A proline set within a helix, its ring lying open beside an alanine and a glutamate, is the most distinctive residue of this site. It belongs to a cytochrome c domain-containing protein from Chitinophaga, and the binder is a 118-residue nanobody. All structures and binding outcomes here come from computation, and none from measurement.

Target sequence, possibly a single domain of the protein: MQIMKTLVSVFLMATLLWACSPGLNPENTAKVEEAFAKYEDSPGKTVFRDKCAKCHGYRLPETRLAEKWPKTIDKMAPKAKLTDDQKAAVLAFVTKYAKAS

Starting nanobody: EVQLVESGGGLVQPGGSLRLSCAASGYIENINFQGWYRQAPGKGREFVAAILRNDYTDYADSVKGRFTISRDNSKNTVYLQMNSLRAEDTAVYYCAAVGGGYGATLYWGQGTQVTVSS

Computed backbone of the complex, before any changes:
Amino acid sequence: MQIMKTLVSVFLMATLLWACSPGLNPENTAKVEEAFAKYEDSPGKTVFRDKCAKCHGYRLPETRLAEKWPKTIDKMAPKAKLTDDQKAAVLAFVTKYAKAS
Amino acid sequence: EVQLVESGGGLVQPGGSLRLSCAASGYIENINFQGWYRQAPGKGREFVAAILRNDYTDYADSVKGRFTISRDNSKNTVYLQMNSLRAEDTAVYYCAAVGGGYGATLYWGQGTQVTVSS
Repeated sequence: MQIMKTLVSVFLMATLLWACSPGLNPENTAKVEEAFAKYEDSPGKTVFRDKCAKCHGYRLPETRLAEKWPKTIDKMAPKAKLTDDQKAAVLAFVTKYAKAS
Repeated sequence: EVQLVESGGGLVQPGGSLRLSCAASGYIENINFQGWYRQAPGKGREFVAAILRNDYTDYADSVKGRFTISRDNSKNTVYLQMNSLRAEDTAVYYCAAVGGGYGATLYWGQGTQVTVSS
């Protein structure tokens, strides 16, 4: 049995499993610090960094257009237990750095 | 249902000032923030300024110190005072608002042209 065929199958299965866990891993402190260094400090940045990385990791602001963020944050806010002021701050942060249209 | 209408755009010389207004023609439940975006020719729409429900304000780096966002809730109106205008500020300026009610939505105005040219 050729090693190449076995490696390709393992790669495909591993790739499929990783598709269920997108985003920047919050436990990788160095990469998190690097990714967040480009954003100006704000209440929304702090809340996003502290509360908006579940097992899926961070979905950084640039990954979505501004129009997509309100619904995304509306769904996330109860799970992250955001107050209304925190939700507004996070919305302002992600829309400020949202994907350019 | 909700409509945002911008006004106050126009042609101005470098160093000049303009004041943009954005009036809402309807009710937006539990407004999270209101703000301004702009789109220059050949570029994407970019953030300019926002005012949050708790009156915190934020600005793009390129406009800090020159632009001021403010709000008059009695008139359902948000303003953008633009001072020390530069050619780089030439763009269509869009008012934006985010409601916090069921099915949260980003509302856009139709835009108002600001042209800074000598």

Numbering runs sequentially along each chain and follows no antibody scheme. The nanobody meets a largely helical surface with framework residues and its three binding loops, CDR1, CDR2 and CDR3. Each round alters the working design, meaning the best design so far, and is judged against it.

## Round 1: Aspartate at 52

Aspartate goes in place of the binder's Leu52, a CDR2 residue resting on target Ala88 and Ala89. The prediction for this replacement: probably a far worse binder. The variant cannot be placed reliably on the target. Alanines offer a carboxylate nothing in exchange for its lost water, which may explain the result.

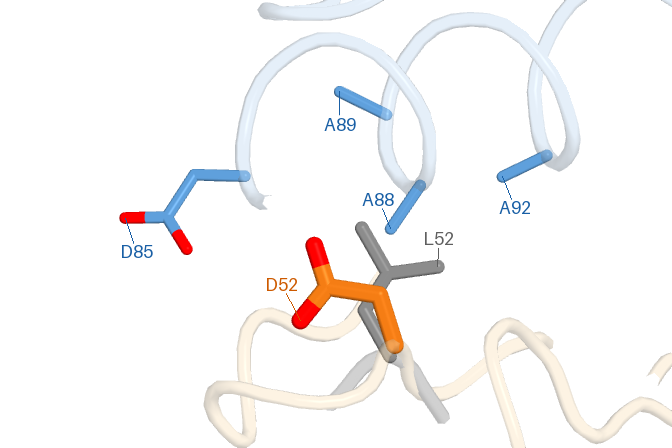
Aspartate in place of Leu52 near target Asp85, Ala88, Ala89 and Ala92, with the old side chain gray, the new one orange and target residues blue. Throughout, dashed lines are the polar contacts of just the one model drawn; only those that persist from model to model count as bonds in the text.

## Round 2: Serine at 52

Serine now stands in place of Leu52, over the same alanines. Set against the working design, the variant is predicted to bind more weakly. Its position is again uncertain. Since serine is uncharged, the loss of nonpolar bulk probably contributes to both results, and leucine stays.

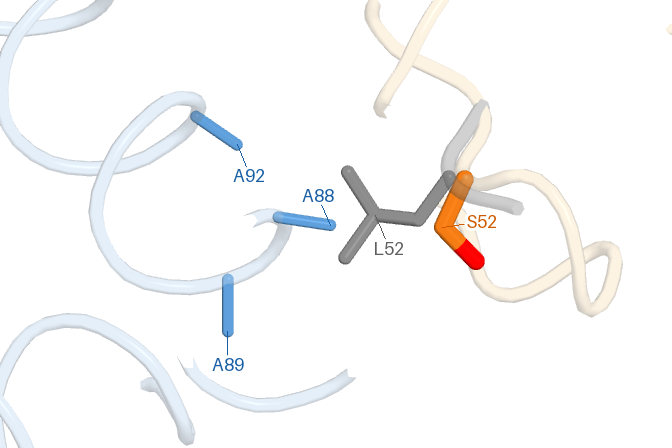
Serine in place of Leu52, laid onto the earlier pose, with target Ala88, Ala89 and Ala92.

## Round 3: Phenylalanine at 106

The binder takes phenylalanine in place of Leu106, which lies in CDR3 against target Ala66 and Glu67. Through this replacement, its predicted affinity rises. The ring keeps those contacts and reaches Pro70, while binder Leu52 gains Ala92. Aromatic faces pack well against proline, a likely source of the gain. Phe106 enters the working design.

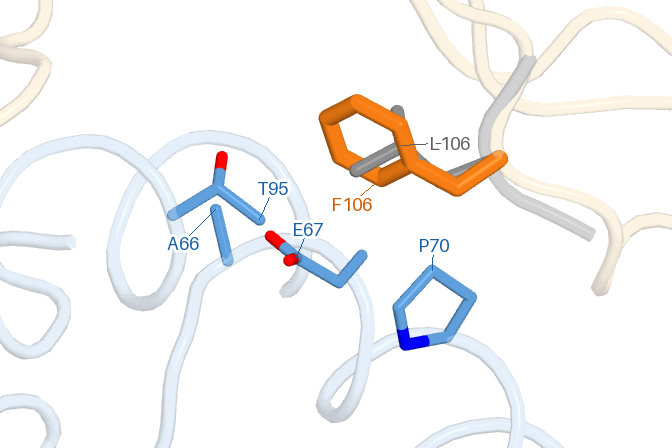
Phenylalanine in place of Leu106, with target Ala66, Glu67, Pro70 and Thr95.

## Round 4: Serine at 56

Serine in place of Tyr56 removes a CDR2 ring that leans on target Pro43. Compared with the working design, this produces looser modelled binding. Serine makes no lasting contact and is probably too short to cover the proline. In CDR3, Gly103 gains a backbone hydrogen bond to target Asp74 as Ala104 loses its packing there. Tyr56 remains.

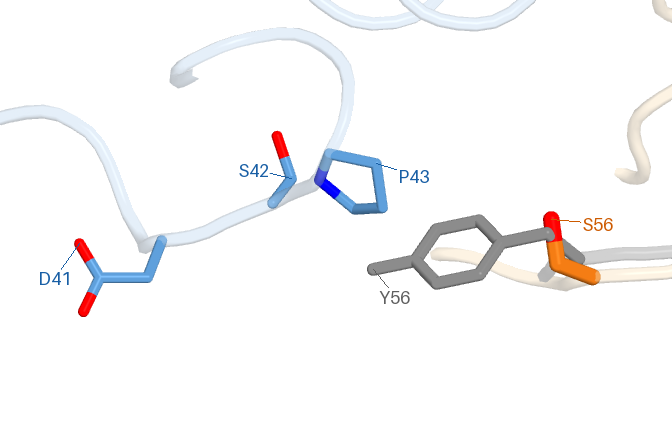
Serine in place of Tyr56, with target Asp41, Ser42 and Pro43.

## Round 5: Positions 58 and 106

Leucine goes in place of both Asp58 and Phe106. The CDR2 aspartate forms a salt bridge with target Lys96, close to the like-charged Glu40, and the phenylalanine covers Ala66, Glu67 and Pro70. With these replacements, the predicted association seems to deteriorate sharply. The binder shifts, neither leucine holds a contact, and Asn32, Phe33 and Tyr37 lose interactions with target Leu91 or Thr95. Both the lost bridge and the lost ring may contribute.

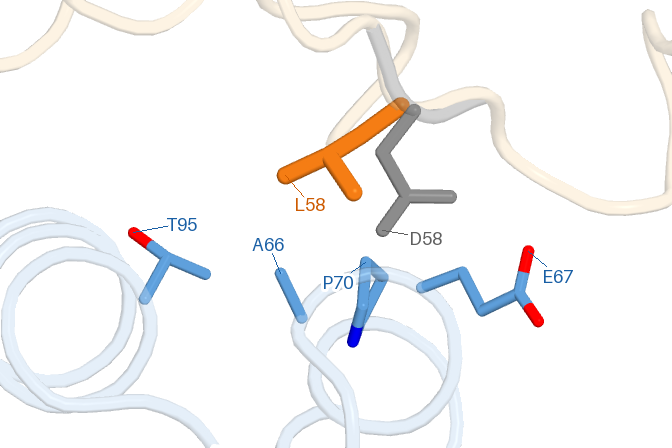
The variant with leucine in place of Asp58, the old binder laid onto the new pose, with target Ala66, Glu67, Pro70 and Thr95.

## Round 6: Glycine at 104

Glycine is tried in place of Ala104, a CDR3 residue touching target Pro70 and Asp74. Should it be adopted, the target is expected to be held about equally tightly. Glycine only grazes Pro70, Lys71 and Asp74, so the methyl group apparently adds little. Alanine stays.

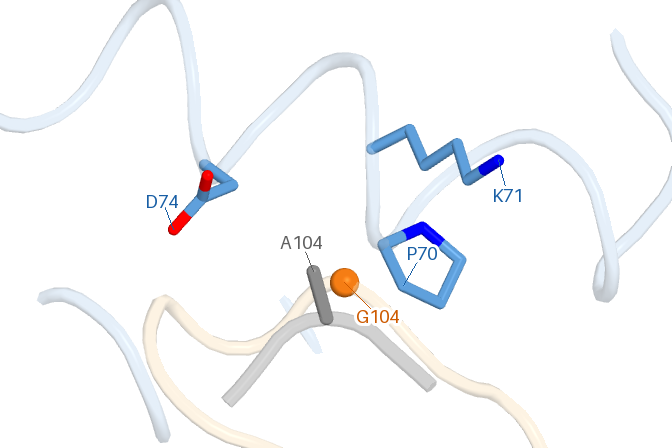
Glycine in place of Ala104, with target Pro70, Lys71 and Asp74.

## Round 7: Positions 53 and 102

Tyrosine goes in place of Arg53, and glutamate in place of Tyr102. The CDR2 arginine touches target Asp84 and Ala88 and forms a salt bridge with Asp85, while the CDR3 tyrosine brushes Asp74 and Lys87. The prediction for the pair: probably a neutral change. Tyr53 keeps the packing and hydrogen-bonds to Asp85, perhaps compensating for the bridge, and Glu102 scarcely meets Asp74. Binder Asn32, Phe33 and Tyr37 lose some contacts, and neither replacement is kept.

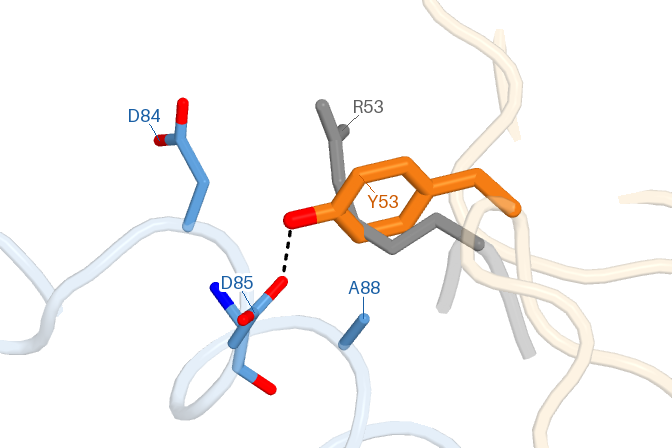
Tyrosine in place of Arg53, with target Asp84, Asp85 and Ala88.

## Round 8: Arginine at 106

Arginine in place of Phe106 brings a positive charge to target Ala66, Glu67 and Pro70. Beside the working design, the variant is predicted to bind far more weakly. No dependable arrangement of the complex emerges. Despite the nearby glutamate, this patch seems to need a broad nonpolar face.

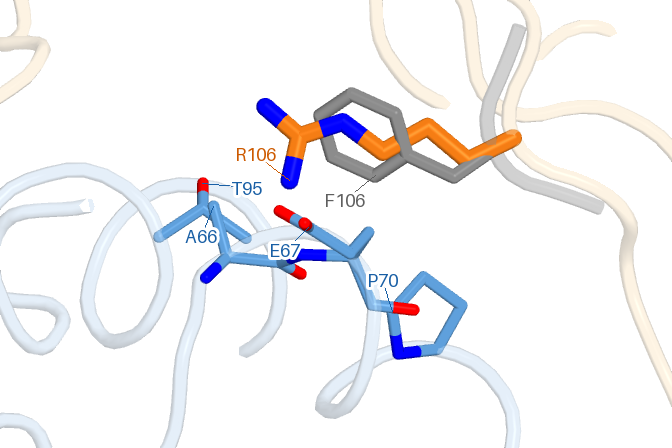
Arginine in place of Phe106, laid onto the earlier pose, with target Ala66, Glu67, Pro70 and Thr95.

## Round 9: Serine at 102

The binder receives serine in place of Tyr102, which only skims target Asp74 and Lys87. Its computed affinity holds steady. Serine is just as distant a neighbor, suggesting that this side chain lies outside the useful interface. Tyrosine is retained.

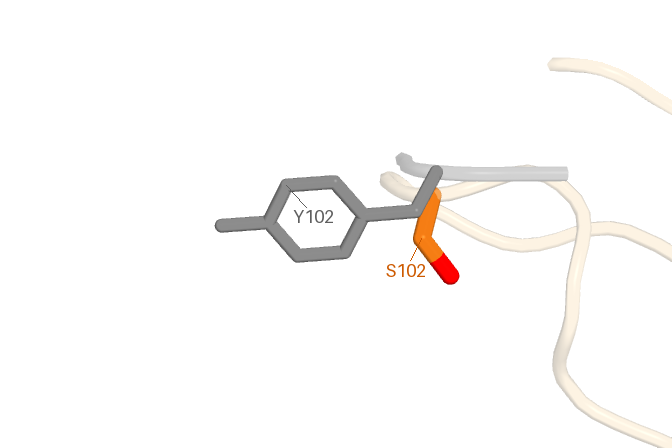
Serine in place of Tyr102, with no target residue near enough to draw.

## Round 10: Tyrosine at 32

Tyrosine goes in place of Asn32, a CDR1 residue against target Ala88 and Leu91. Relative to the working design, this produces tighter predicted binding. The ring keeps those contacts, extends to Asp84 and Lys87, and hydrogen-bonds to the lysine. Binder Ala104 meanwhile trades packing on Asp74 for a backbone hydrogen bond. Wider coverage of the helix probably helps, and Tyr32 is carried forward.

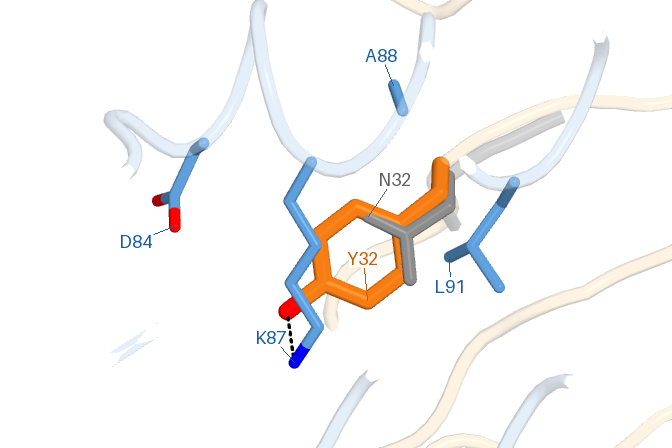
Tyrosine in place of Asn32, with target Asp84, Lys87, Ala88 and Leu91.

## Round 11: Positions 33 and 104

Tyrosine goes in place of Phe33, which lies in CDR1 over target Leu91, Ala92 and Thr95. Serine goes in place of Ala104, whose backbone bonds to Asp74. With both, the modelled association seems to improve.

Tyr33 stays on Leu91 and Ala92 and hydrogen-bonds to Thr95. Ser104 touches Pro70 and bonds to Asp74 through both side chain and backbone. Framework Tyr37 and Trp108 gain packing on target Ala66 and Glu67, although Tyr32 lets go of Asp84 and Lys87. Each new hydroxyl finds a partner, so either or both could explain the gain. Both join the working design.

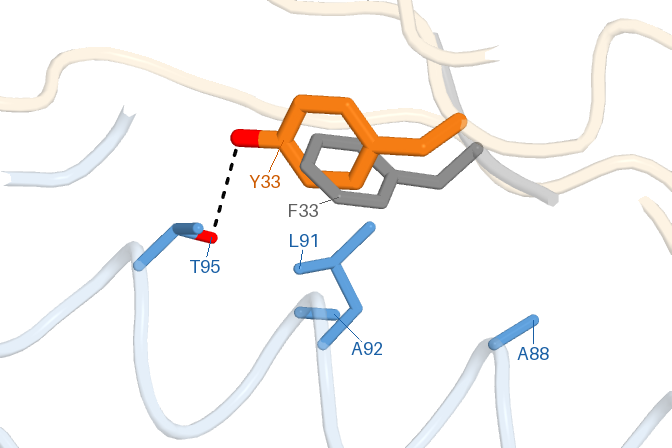
Tyrosine in place of Phe33, with target Ala88, Leu91, Ala92 and Thr95.

## Round 12: Positions 56 and 106

Phenylalanine goes in place of Tyr56, on target Pro43, and leucine in place of Phe106, on Ala66, Glu67 and Pro70. Should the pair be adopted, the target is expected to be held far more weakly. Phe56 still covers Pro43, but Leu106 falls short of Pro70 and binder Tyr37 leaves Ala66, even as Tyr32 regains Asp84 and Lys87. Round 3 makes the leucine the likelier cause, though the missing hydroxyl at 56 is never tested alone.

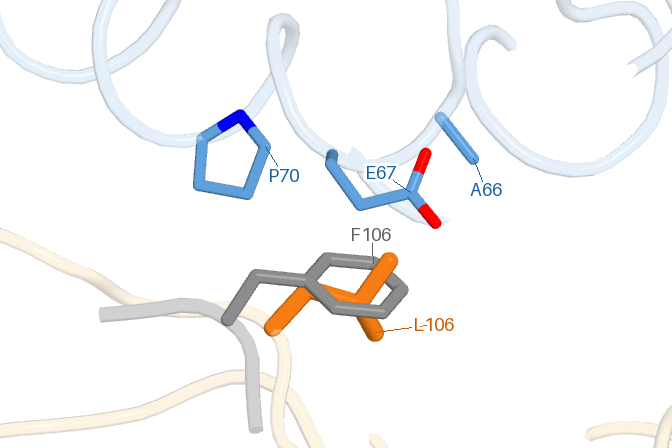
Leucine in place of Phe106, with target Ala66, Glu67 and Pro70.

## Round 13: Phenylalanine at 59

Phenylalanine is tried in place of Tyr59, whose CDR2 backbone hydrogen-bonds to target Lys96. The prediction: probably a neutral change. The bond persists, presumably because it does not involve the side chain, and tyrosine stays.

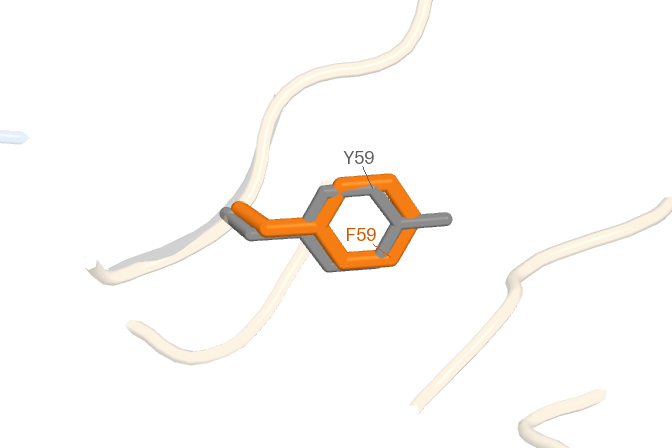
Phenylalanine in place of Tyr59, with no target residue within drawing distance.

## Round 14: Alanine at 106

Alanine in place of Phe106 removes the ring from target Ala66, Glu67 and Pro70. Against the working design, the variant is predicted to bind much more weakly. Alanine hardly reaches Pro70. Binder Tyr32, Leu52 and Ser104 lose packing on Leu91, Ala92 and Pro70 respectively, despite new contacts at Lys87 and Thr95. The ring thus seems to help seat the whole binder.

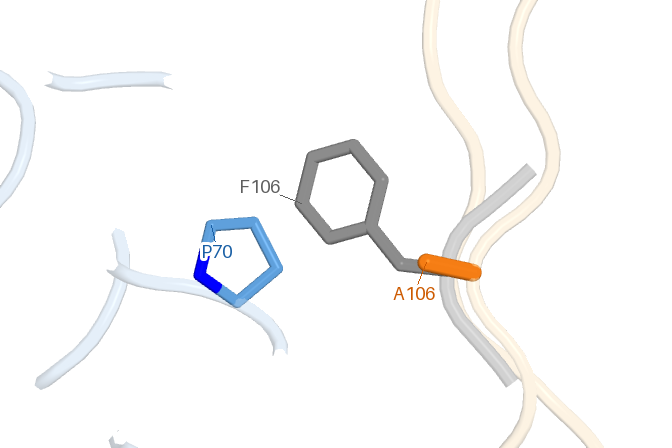
Alanine in place of Phe106, the old binder laid onto the new pose, with target Pro70.

## Round 15: Asparagine at 104

The binder takes asparagine in place of Ser104, which touches target Pro70 and hydrogen-bonds to Asp74. Its predicted affinity falls steeply. Asparagine only brushes Pro70, Asp74, Lys87 and Leu91, and the bonds to Asp74 vanish. Binder Tyr33 and Val98 also leave Leu91, though Tyr32 and Tyr37 gain contacts. The amide probably fits poorly where serine sits closely.

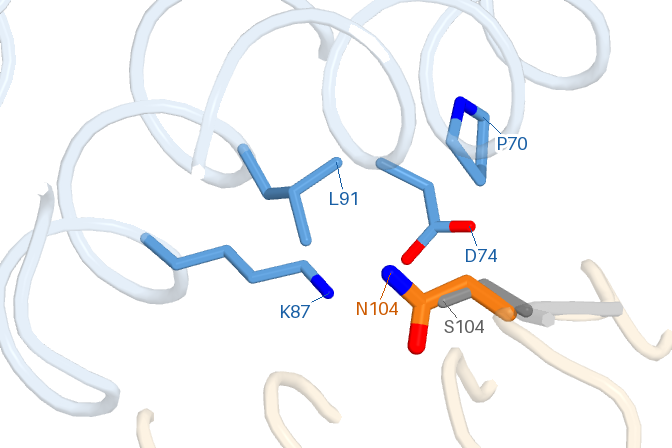
Asparagine in place of Ser104, with target Pro70, Asp74, Lys87 and Leu91.

## Round 16: Lysine at 104

Lysine goes in place of Ser104, again beside target Pro70 and Asp74. Compared with the working design, this produces looser computed binding. Lysine forms a salt bridge with Asp74, but loses Pro70 and the backbone bond and approaches the like-charged Lys87. The bridge may explain why the loss is milder than with asparagine. Serine remains.

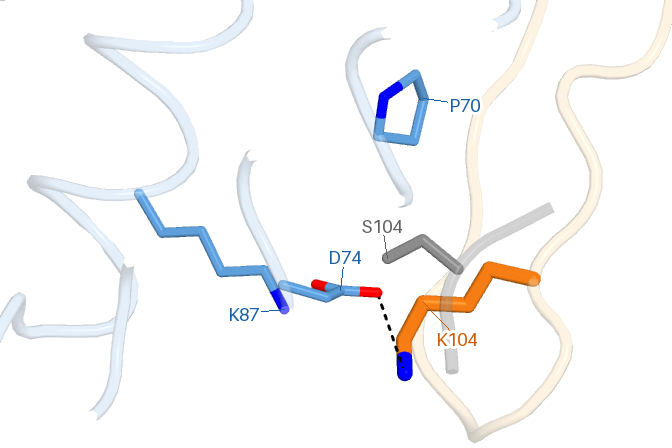
Lysine in place of Ser104, with target Pro70, Asp74 and Lys87.

## Round 17: Histidine at 59

Histidine stands in place of Tyr59, the backbone partner of target Lys96. With it, the modelled association seems to hold. The backbone bond survives once more, so the choice of ring appears to matter little. The working design is unchanged.

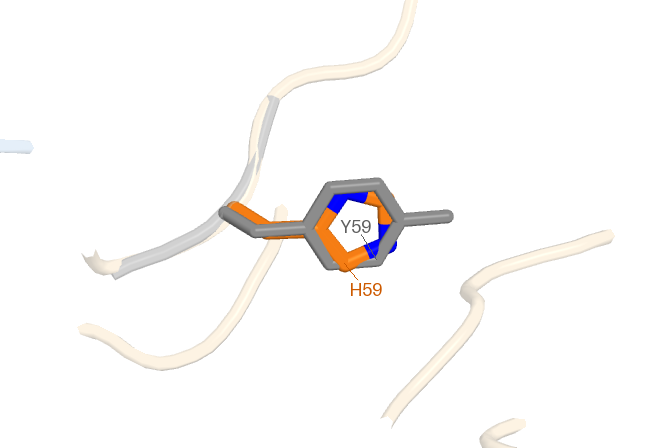
Histidine in place of Tyr59, with no target residue close enough to show.

## Round 18: Positions 32 and 33

Leucine goes in place of Tyr32, and arginine in place of Tyr33. Together these tyrosines cover target Ala88, Leu91 and Ala92, and Tyr33 bonds to Thr95. Should both replacements be adopted, the target is expected to be held much more weakly. The variant finds no trustworthy placement. Losing the rings and bringing charge onto a nonpolar patch are both plausible causes, and the pairing cannot separate them.

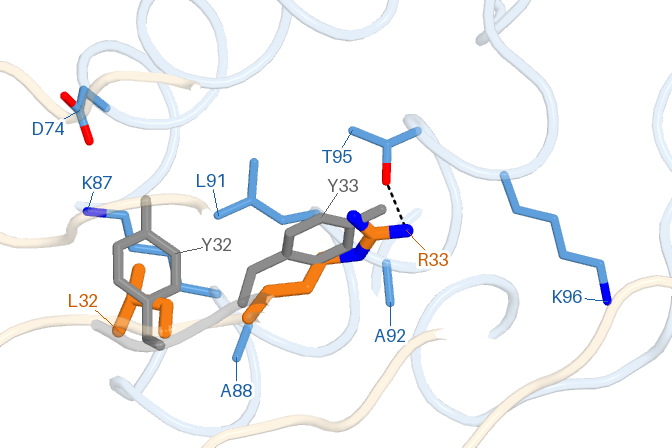
Leucine in place of Tyr32 and arginine in place of Tyr33, with target Asp74, Lys87, Ala88, Leu91, Ala92, Thr95 and Lys96.

## Round 19: Threonine at 98

Threonine goes in place of Val98, a CDR3 residue packed against target Pro70 and Leu91. The prediction: probably a far worse binder. Threonine keeps only faint contact with either, and Ser104 slips from Pro70 toward Asp74, while Tyr102 gains a backbone bond to target Lys87. Threonine and valine are similar in shape, so the likely cost is a hydroxyl in nonpolar surroundings.

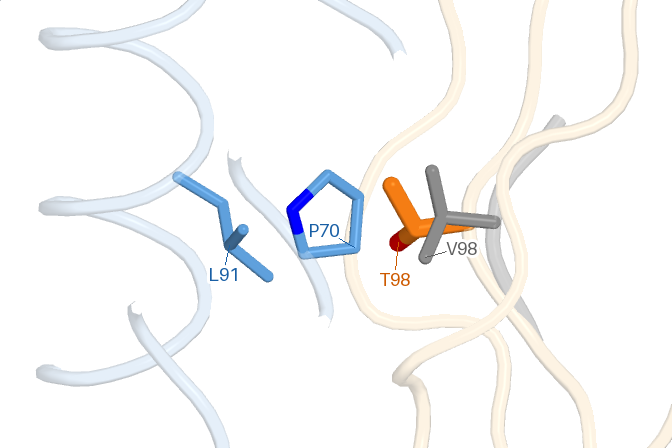
Threonine in place of Val98, with target Pro70 and Leu91.

## What the predictions favor

The best design overall is that of round 11, carrying Tyr32, Tyr33, Ser104 and Phe106. It is predicted to bind far better than the start, with a confidently modelled interface.

Final nanobody: EVQLVESGGGLVQPGGSLRLSCAASGYIENIYYQGWYRQAPGKGREFVAAILRNDYTDYADSVKGRFTISRDNSKNTVYLQMNSLRAEDTAVYYCAAVGGGYGSTFYWGQGTQVTVSS

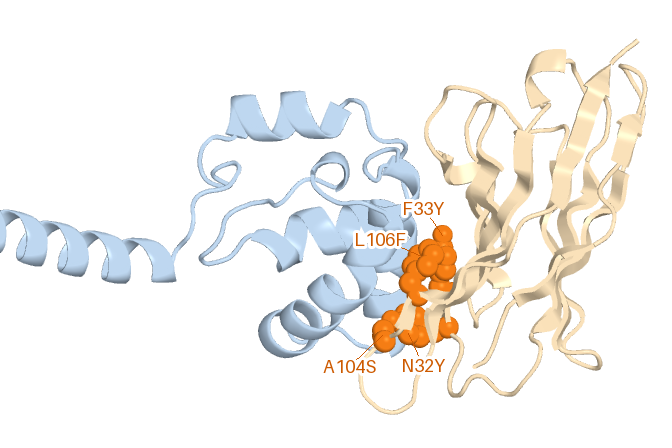
The final complex, with the target pale blue, the binder pale orange and the side chains that differ from the start as orange spheres.

The predictions favor nonpolar cover across the target's helices. The binder needs an aromatic ring at 106 over target Ala66, Glu67 and Pro70, valine at 98 against Pro70 and Leu91, and leucine at 52 on Ala88. Tyrosines at 32 and 33 cover Ala88, Leu91 and Ala92, and another at 56 covers Pro43.

Polar groups are favored where a partner lies within easy reach: a small serine at 104 for target Asp74, and the Tyr33 hydroxyl for Thr95, although these two arrive together. Binder Asp58 pairs with Lys96 but is never tested alone. Positions 59 and 102 tolerate the replacements tried, as does 53 in its one paired test. The changes to avoid are polar residues at 52 or 98, smaller or charged ones at 106, a short side chain at 56, larger ones at 104, and removal of both CDR1 rings at once.